# Fitting an antibody to a DUF6197 family protein

The antibody in this tutorial covers a helical surface and its neighbouring loops on a DUF6197 family protein from Methylobacterium, where charged, polar and hydrophobic side chains lie close together.

Target sequence: MSDALEQLRASRSLLADPAAWTRETYARDRYGDPVHSAFDEAACWCAYGALERQGASGSSEASEYLRSAALVLFDSWPACVNDDRGHEAVLHMFDRAIELAESQS

Starting antibody Fv: VH: EVQLVESGGGLVQPGGSLRLSCAASGFTSNVYQAHWVRQAPGKGLEWVASIWMLTGVASYADSVKGRFTISADTSKNTAYLQMNSLRAEDTAVYYCARDEVLFDDSYYHYSLPAYWGQGTLVTVSS VL: DIQMTQSPSSLSASVGDRVTITCRASQSISRWLAWYQQKPGKAPKLLIYSTSTLQSGVPSRFSGSRSGTDFTLTISSLQPEDFATYYCQQNVGRPPRITFGQGTKVEIK

Predicted starting complex, target first:
């Protein structure tokens, strides 16, 4: 399993609970304050924040799969999908990114 | 160093077809967009199409949808533009470009055509 | 779609002059605007990205600034090699489309 596929699956799993998802910043602590996505204090993440927590940078293959999924499904960027379309759309976007990554393996 | 080399331009009659190539070297990864941007004689820059090199997912300007197809061969680090049903207004220098790796890891990602080839001339004329 | 309107379409200036070119976005694009220089017969060259960040190797006489949706490229002391056409560029809109301004031709007197 590629690093990208592992990172996408771990991010999807992290975000499965709506309480673990947020908008407008990479991550928030339990008080709702912005925090670095990799910190122990982080309690919820946006789409990119979840990937960053899994070690995937914005220039990573995982992030490119996510950007491709956003384009295919929503003709949009992942950050816009996250903030404008919400949690269900983010999960759909990750599921498509995983499909794209699986087809490359 | 990063280099982009376009090829495949030439003279073609209206309704004809042409395939442009953009070979890239000096990149260590295919995690970027490739772009085609054209410039008609004496005119400004016009974006034509983009493709994510890793996934092959593409987007097109309205003026070329249904006529042009952008594609990628990741094994050769090469992007292609298949141009069908060519018209006189497609006459232009066609540039390929690739994104900058470290442009910005901000919340809103966007395309930054940072590396450009020399251009290849396409002339559509009777 | 987001439209980028450049002004002026052309200008003439002397070596040493301060030159200002503006680009107006039809809606907010935050700071995500780039400037390109193109000399006759050559490919565009990235000068500035994210409004004000100079690309490596670009002389410090070039600078960029923003006020709302208005963006400015400034050349503090025009040099002979600055004869070129300048373009702004964005793609923050939805859907993600690359849009260039129409260009500003700078002619040296």
């Amino acid at each position: 399993m590629s690093d990208a596929l592992e990172q996408l699956r771990a991010s999807r799993s992290l975000l499965a609970d709506p309480a673990a998802w947020t908008r407008e910043t990479y991550a928030r602590d339990r008080y709702g304050d912005p925090v670095h996505s990799a910190f122990d204090e982080a309690a919820c993440w946006c789409a990119y924040g979840a990937l960053e927590r899994q070690g995937a940078s914005g220039s990573s293959e995982a992030s490119e799969y996510l950007r491709s999924a956003a384009l295919v499904l929503f003709d949009s960027w992942p950050a816009c999908v996250n903030d404008d379309r919400g949690h269900e759309a983010v999960l759909h976007m990750f599921d498509r990114a995983i499909e794209l990554a699986e087809s490359q393996s | 160093e990063v280099q982009l080399v376009e090829s495949g331009g030439g003279l073609v009659q209206p309704g004809g077809s042409l395939r442009l190539s953009c070979a890239a070297s000096g990149f260590t990864s295919n995690v970027y967009q490739a772009h085609w941007v054209r410039q008609a004689p004496g005119k400004g820059l016009e974006w034509v199409a983009s493709i994510w090199m890793l996934t092959g997912v593409a987007s097109y300007a309205d003026s070329v949808k249904g006529r042009f197809t952008i594609s990628a061969d990741t094994s050769k680090n090469t992007a292609y533009l298949q141009m069908n049903s060519l018209r006189a207004e497609d006459t232009a220098v066609y540039y390929c470009a690739r994104d900058e790796v470290l442009f910005d890891d901000s919340y809103y990602h966007y395309s930054l055509p940072a590396y450009w080839g020399q251009g290849t001339l396409v002339t559509v004329s009777s | 779609d987001i439209q980028m309107t450049q002004s002026p379409s052309s200008l003439s200036a002397s070596v040493g002059d301060r030159v200002t070119i503006t680009c107006r976005a039809s809606q907010s694009i935050s700071r995500w605007l780039a400037w390109y220089q193109q000399k006759p017969g050559k490919a565009p060259k990235l000068l500035i990205y994210s409004t004000s960040t100079l690309q490596s190797g670009v002389p410090s006489r070039f600078s960029g600034s923003r006020s709302g949706t208005d963006f400015t490229l400034t050349i503090s002391s025009l040099q002979p090699e600055d004869f070129a056409t300048y373009y702004c560029q964005q793609n923050v809109g939805r859907p993600p489309r690359i849009t260039f301004g129409q260009g500003t031709k700078v002619e040296i007197k």

Every structure here, and every gain, loss or tie, is computed rather than measured. Antibody residues are marked heavy or light, and all others belong to the target. Numbering is sequential along each chain. Each design applies its swaps to the running best, initially the starting antibody, and they carry forward only if it comes out ahead.

## Design 1: heavy Leu54 to Asn, light Pro95 to Ser, light Arg97 to Met

Problem: What happens when CDR-H2 and CDR-L3 gain small polar groups and the latter loses a charge?

Solution: The design comes out far behind in the prediction, with no reliable placement on the target. Originally, heavy Leu54 rests against Glu61, Glu64 and Tyr65, light Pro95 touches Asp75, and light Arg97 forms a salt bridge with Asp75. Lost packing or lost charge pairing could be responsible.

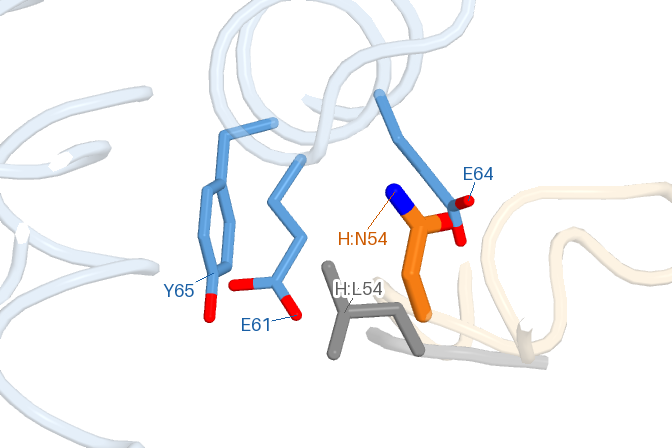
Heavy Leu54 to Asn on the earlier pose, with the old side chain gray, the new one orange, and target Glu61, Glu64 and Tyr65 blue. Dashes in these pictures mark polar contacts in a single prediction; a bond that most other predictions lack is treated as absent in the text.

## Design 2: heavy Ser106 to Met

Problem: Does a longer, hydrophobic side chain help in CDR-H3?

Solution: The prediction puts it about level with the running best. Heavy Ser106 only grazes Tyr26, whereas methionine makes a backbone hydrogen bond to it and lies against Tyr26, Tyr48, Leu51, Ser57 and Gly58. Neighbours both gain and lose contacts, so the changes may cancel.

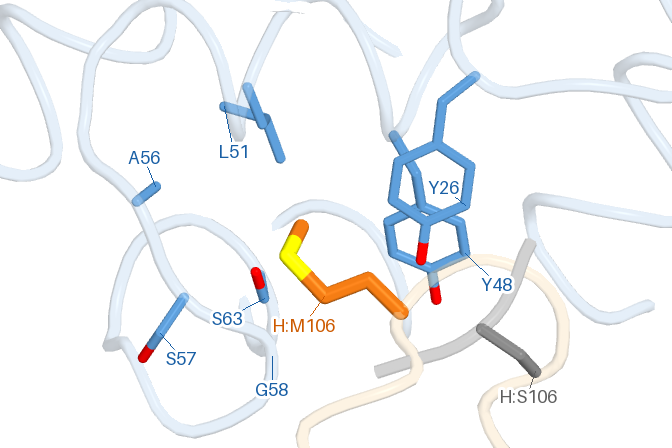
Heavy Ser106 to Met near target Tyr26, Tyr48 and Leu51, with the old binder laid onto the new pose.

## Design 3: heavy Gln33 to Phe, heavy Tyr108 to Leu, light Arg97 to His

Problem: What if CDR-H1 gains a ring, CDR-H3 loses one, and CDR-L3 becomes less basic?

Solution: This design falls far behind in the prediction and finds no dependable pose. Before the swaps, heavy Gln33 has no lasting contact, heavy Tyr108 meets Ala79 and Cys80, and light Arg97 pairs with Asp75. Mostly neutral histidine may replace arginine poorly, but its effect is not isolated.

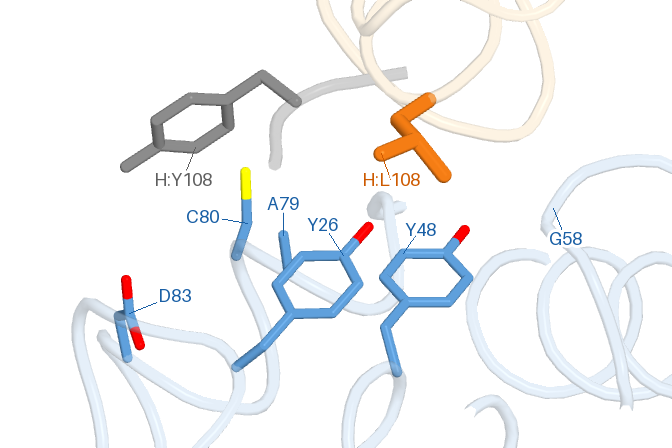
Heavy Tyr108 to Leu on the earlier pose, near target Ala79 and Cys80.

## Design 4: heavy Thr55 to Lys, heavy His109 to Val, light Gly93 to Lys

Problem: How do lysines in CDR-H2 and CDR-L3 fare alongside a valine in CDR-H3?

Solution: They come out far behind, and the predicted placement is uncertain. In the running best, heavy Thr55 hydrogen-bonds to Ser68, heavy His109 meets Tyr48 and Gly58, and light Gly93 skims Trp77. Long, charged lysines may fit these spaces badly, though the valine could also matter.

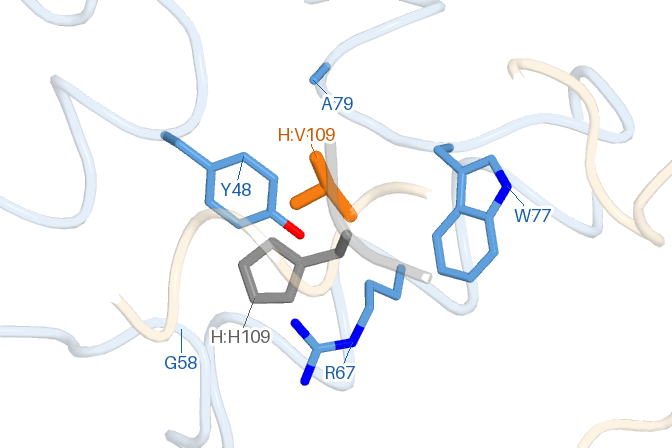
Heavy His109 to Val near target Tyr48, Gly58 and Trp77.

## Design 5: heavy Thr55 to Pro

Problem: What does proline do at this CDR-H2 position?

Solution: On its own, it sends the design far behind in the prediction, leaving no trustworthy pose. Heavy Thr55 sits against Tyr65 and Ser68 and hydrogen-bonds to the latter. Proline lacks both a hydroxyl and a backbone NH, so it probably breaks that bond and may distort the loop.

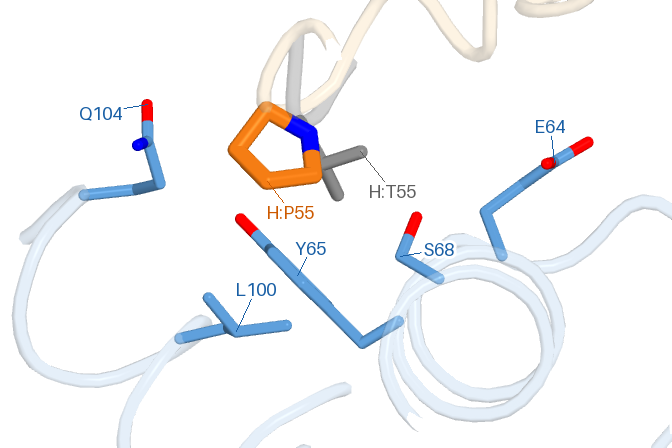
Heavy Thr55 to Pro near target Tyr65 and Ser68.

## Design 6: heavy Leu54 to Thr, heavy Tyr107 to Met, light Val92 to Pro

Problem: Do smaller side chains in CDR-H2 and CDR-H3 combine well with a stiffer CDR-L3?

Solution: The prediction places the combination far behind and cannot settle its position. Heavy Leu54 had covered part of the helix, while light Val92 only brushed Trp77. Heavy Tyr107 had lain against Tyr26 and its surroundings, hydrogen-bonding to Asp83 and the Glu24 backbone. Losing its ring and hydroxyl is one possible cause.

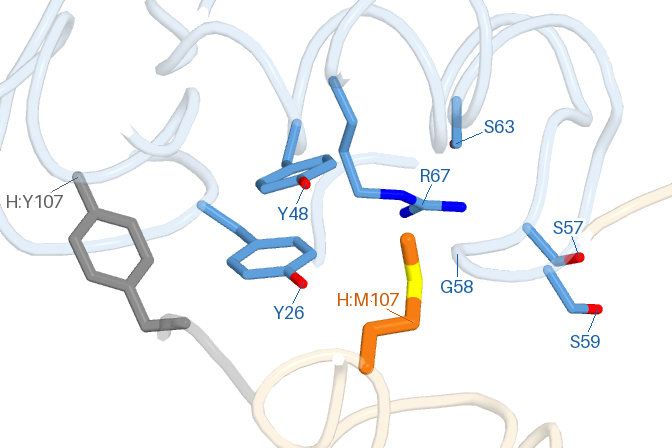
Heavy Tyr107 to Met on the earlier pose, near target Tyr26, Tyr48 and Gly58.

## Design 7: heavy Tyr110 to Trp

Problem: Is a larger ring useful here in CDR-H3?

Solution: The two designs come out roughly even in the prediction. Heavy Tyr110 hardly reaches Trp77, while tryptophan presses against both Arg67 and Trp77. The added contact brings no clear benefit.

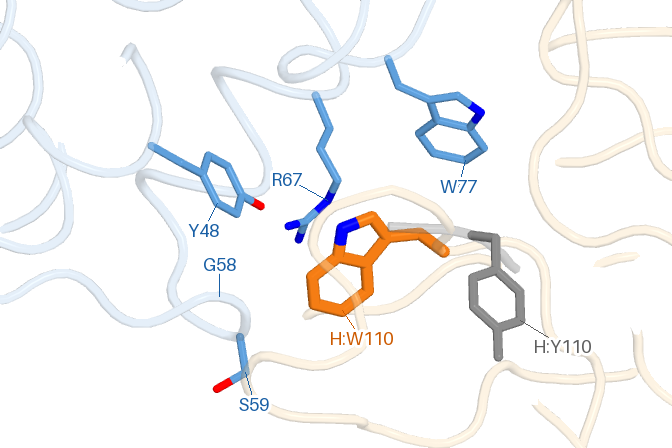
Heavy Tyr110 to Trp near target Arg67 and Trp77.

## Design 8: heavy Tyr32 to Ser

Problem: What follows from trading a CDR-H1 ring for a small polar group?

Solution: The prediction is close to a tie. Heavy Tyr32 only brushes Glu64, and serine makes a backbone hydrogen bond to it. The ring appears dispensable here.

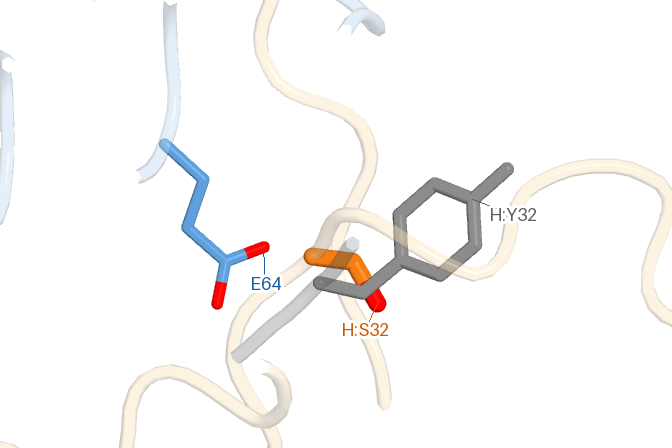
Heavy Tyr32 to Ser beside target Glu64.

## Design 9: heavy Val101 to Asp

Problem: How does CDR-H3 take another negative charge?

Solution: The design stays about level in the prediction. Heavy Val101 grazes Ser59, and aspartate holds no persistent contact, suggesting that little depends on this side chain.

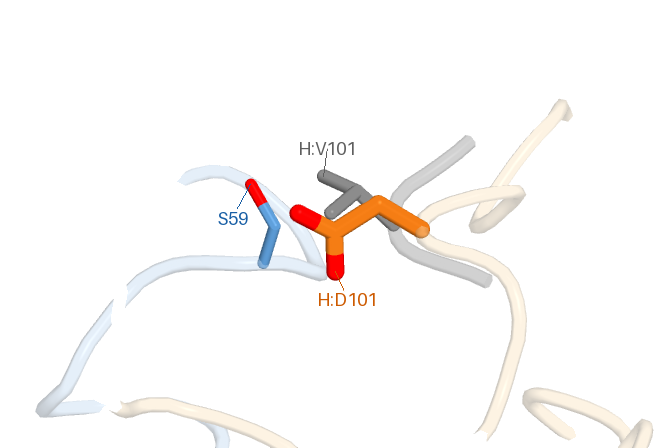
Heavy Val101 to Asp near target Ser59.

## Design 10: light Asn91 to Met

Problem: Does it matter if a CDR-L3 amide gives way to a hydrophobic side chain?

Solution: This swap comes out ahead in the prediction and joins the running best. Light Asn91 scarcely meets Trp77, and methionine has no stable target contact. Nearby, light Gly93 gains a backbone hydrogen bond to Trp77, while heavy Tyr107 and heavy Tyr108 lose some packing. The benefit may be indirect, through the shape of CDR-L3.

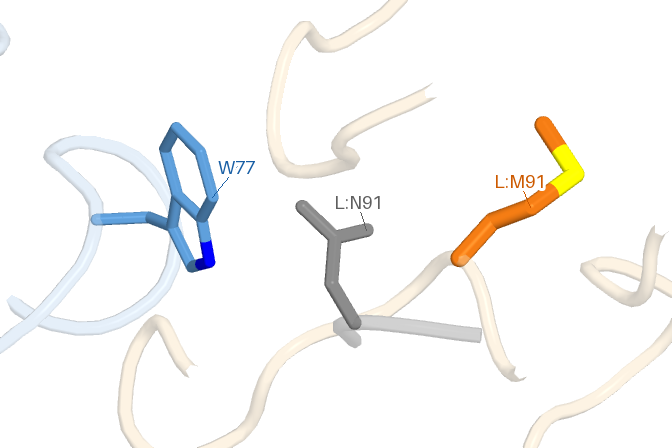
Light Asn91 to Met near target Trp77.

## Design 11: heavy Trp52 to Phe

Problem: What does a smaller aromatic ring do in CDR-H2?

Solution: It moves the design far ahead in the prediction, making a new running best. Heavy Trp52 lies against Glu64 and Arg67, and phenylalanine keeps these while adding Ser68 and Leu71. The compact ring probably sits better along the helix, even though heavy Leu54 loses its backbone hydrogen bond to Glu64.

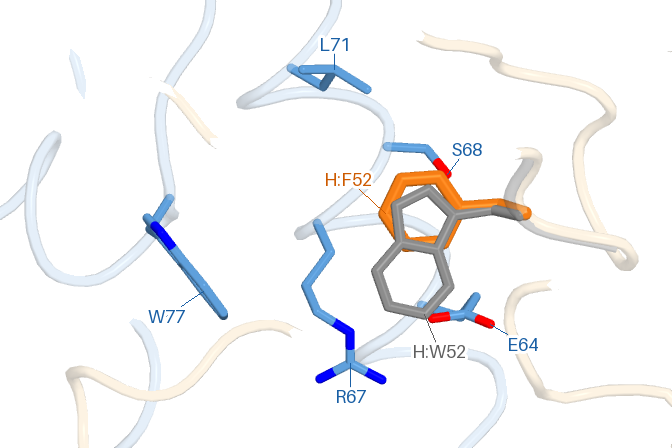
Heavy Trp52 to Phe near target Glu64, Arg67, Ser68 and Leu71.

## Design 12: heavy Ser106 to Asn, heavy Ser111 to Glu, light Pro96 to Asp

Problem: How do an amide and an acid in CDR-H3 work with an acid in CDR-L3?

Solution: Together they land far behind in the prediction, and the pose shifts. Heavy Glu111 gains a salt bridge to Arg67, but heavy Asn106 has no lasting contact. Light Asp96 gives up proline's packing against Leu71, Asp75, Ser76 and Trp77. The bonds from light Gly93 to Trp77 and light Arg97 to Asp75 also disappear. An acid near Asp75 may repel it, though no swap is tested alone.

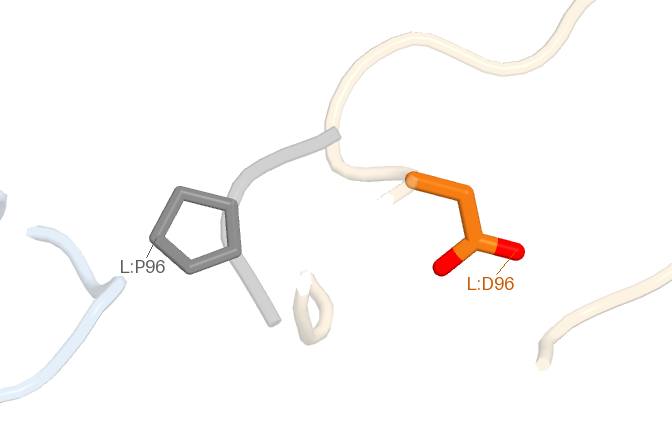
Light Pro96 to Asp, with the old binder laid onto the new pose and no target residue close enough to draw.

## Design 13: heavy Val57 to Ala

Problem: What happens when this CDR-H2 side chain shrinks to a methyl group?

Solution: The design keeps pace in the prediction. Heavy Val57 touches Ser68, Leu71 and Val72, while alanine reaches only Ser68. The extra packing seems to contribute little.

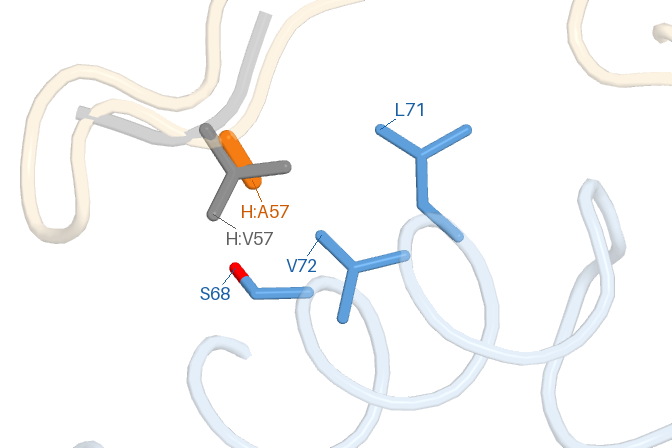
Heavy Val57 to Ala near target Ser68, Leu71 and Val72.

## Design 14: heavy Ser111 to Ile, light Val92 to Asp, light Gly93 to Pro

Problem: What if CDR-H3 gains a branched hydrophobic group while CDR-L3 gains an acid and a proline?

Solution: The prediction puts this design ahead, and it becomes the running best. Heavy Ser111 and light Val92 only skimmed Trp77, but isoleucine now packs against it and aspartate hydrogen-bonds to it. Light Pro93 keeps glycine's backbone hydrogen bond and adds packing on the same residue. Tryptophan's broad ring and polar NH plausibly suit this mixture, although the credit belongs to the swaps as a set.

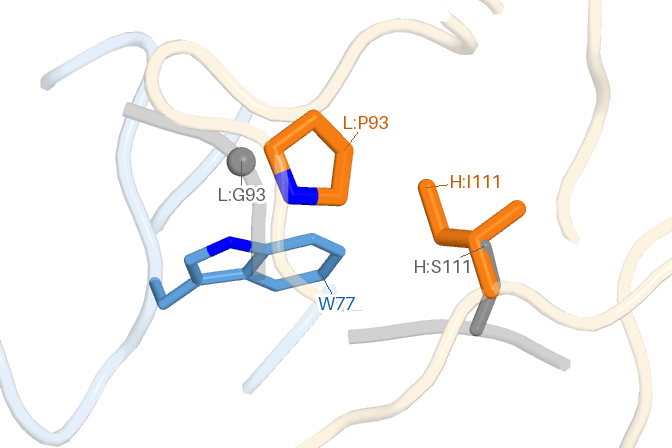
Light Gly93 to Pro and heavy Ser111 to Ile beside target Trp77.

## Design 15: heavy Tyr32 to Lys

Problem: Does a positive charge suit this CDR-H1 position?

Solution: Lysine comes out behind in the prediction. In the running best, heavy Tyr32 now makes a backbone hydrogen bond to Glu64, whereas lysine holds no contact, even with that acid. Since serine was tolerated earlier, lysine's charge or its effect on the loop is a likelier cause than the missing ring.

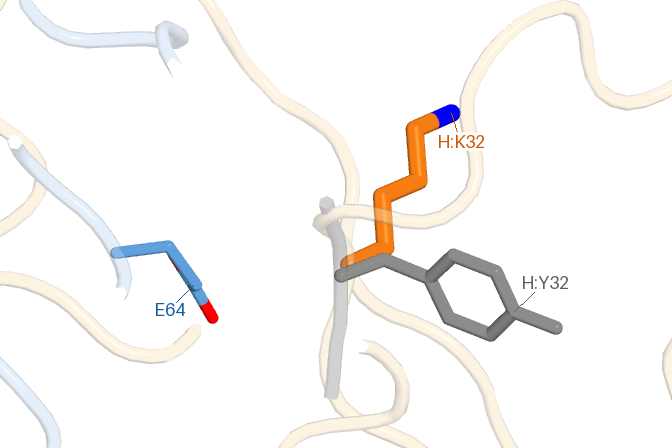
Heavy Tyr32 to Lys near target Glu64.

## Design 16: heavy Tyr108 to His

Problem: How does a smaller, more polar ring fare in CDR-H3?

Solution: Neither version pulls ahead in the prediction. By this stage heavy Tyr108 has no persistent target contact, and histidine makes none either, which fits the tie.

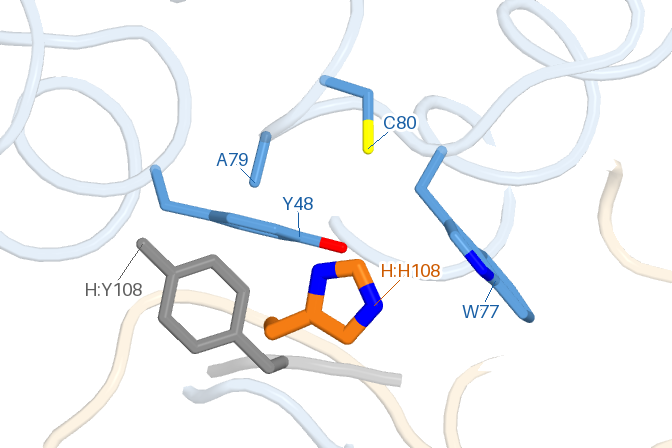
Heavy Tyr108 to His near target Tyr48, Trp77, Ala79 and Cys80.

## Design 17: heavy Val57 to Ser, heavy His109 to Trp, light Pro93 to Met

Problem: What comes of a more polar CDR-H2, a bulkier CDR-H3 and a more flexible CDR-L3?

Solution: The design ends up far behind in the prediction, in a shifted pose. Heavy Ser57 only grazes the helix that valine packed against. Heavy Trp109 trades histidine's contact with Trp77 for Tyr26, Tyr48, Glu52, Ser57 and Gly58, and light Met93 leaves Trp77 for Cys80. Releasing Trp77 may outweigh the new contacts, but the swaps cannot be judged separately.

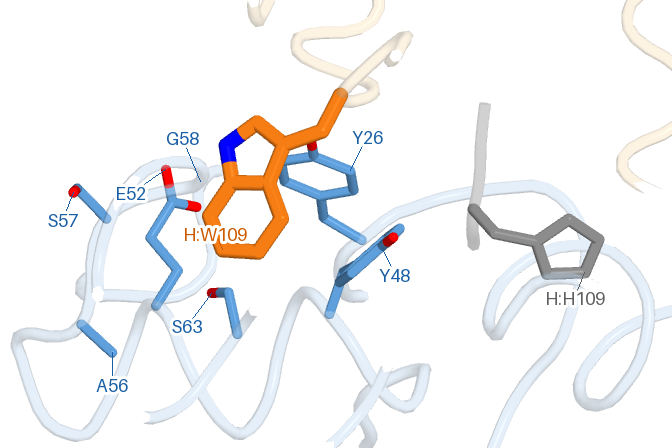
Heavy His109 to Trp near target Tyr26, Tyr48 and Glu52, with the old binder laid onto the new pose.

## The overall best

Design 14 is the overall best, far ahead of the start in the prediction. It carries heavy Trp52 to Phe, heavy Ser111 to Ile, light Asn91 to Met, light Val92 to Asp and light Gly93 to Pro, and its interface is modelled with confidence.

Final sequence: VH: EVQLVESGGGLVQPGGSLRLSCAASGFTSNVYQAHWVRQAPGKGLEWVASIFMLTGVASYADSVKGRFTISADTSKNTAYLQMNSLRAEDTAVYYCARDEVLFDDSYYHYILPAYWGQGTLVTVSS VL: DIQMTQSPSSLSASVGDRVTITCRASQSISRWLAWYQQKPGKAPKLLIYSTSTLQSGVPSRFSGSRSGTDFTLTISSLQPEDFATYYCQQMDPRPPRITFGQGTKVEIK

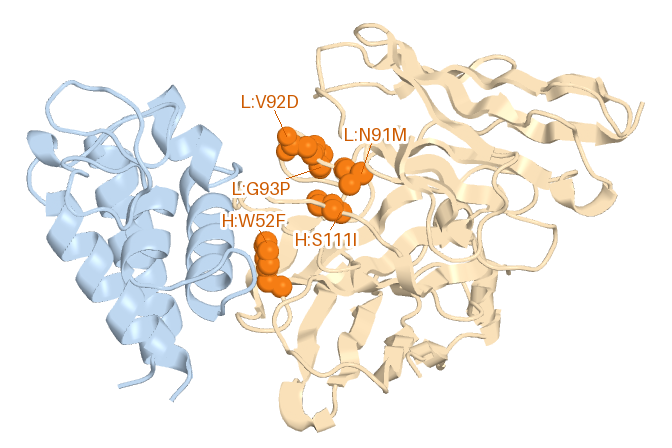
The final complex, with the target pale blue, the binder pale orange, and side chains that differ from the start as orange spheres.

## What this target wants from a binder

Along the target helix from Glu61 to Val72, the predictions favor a compact aromatic at heavy 52, where phenylalanine gives the clearest single gain. They also favor keeping heavy Thr55 as a hydrogen-bond partner for Ser68. Heavy Leu54 packs alongside, although it is only ever swapped in combinations.

Around target Trp77, they favor mixed packing and hydrogen bonding from heavy His109, heavy Ile111, light Asp92 and light Pro93, perhaps supported by light Met91. Light Pro96 covers the adjoining surface, and light Arg97 supplies a positive charge for Asp75. Heavy Tyr107 lays its ring against the Tyr26 and Tyr48 patch.

The predictions disfavor proline at heavy 55, lysine at heavy 32, and combinations that remove light Pro96 or light Arg97 or pull away from Trp77. Extra contact alone, as at heavy 106 and heavy 110, brings no clear gain in predicted binding.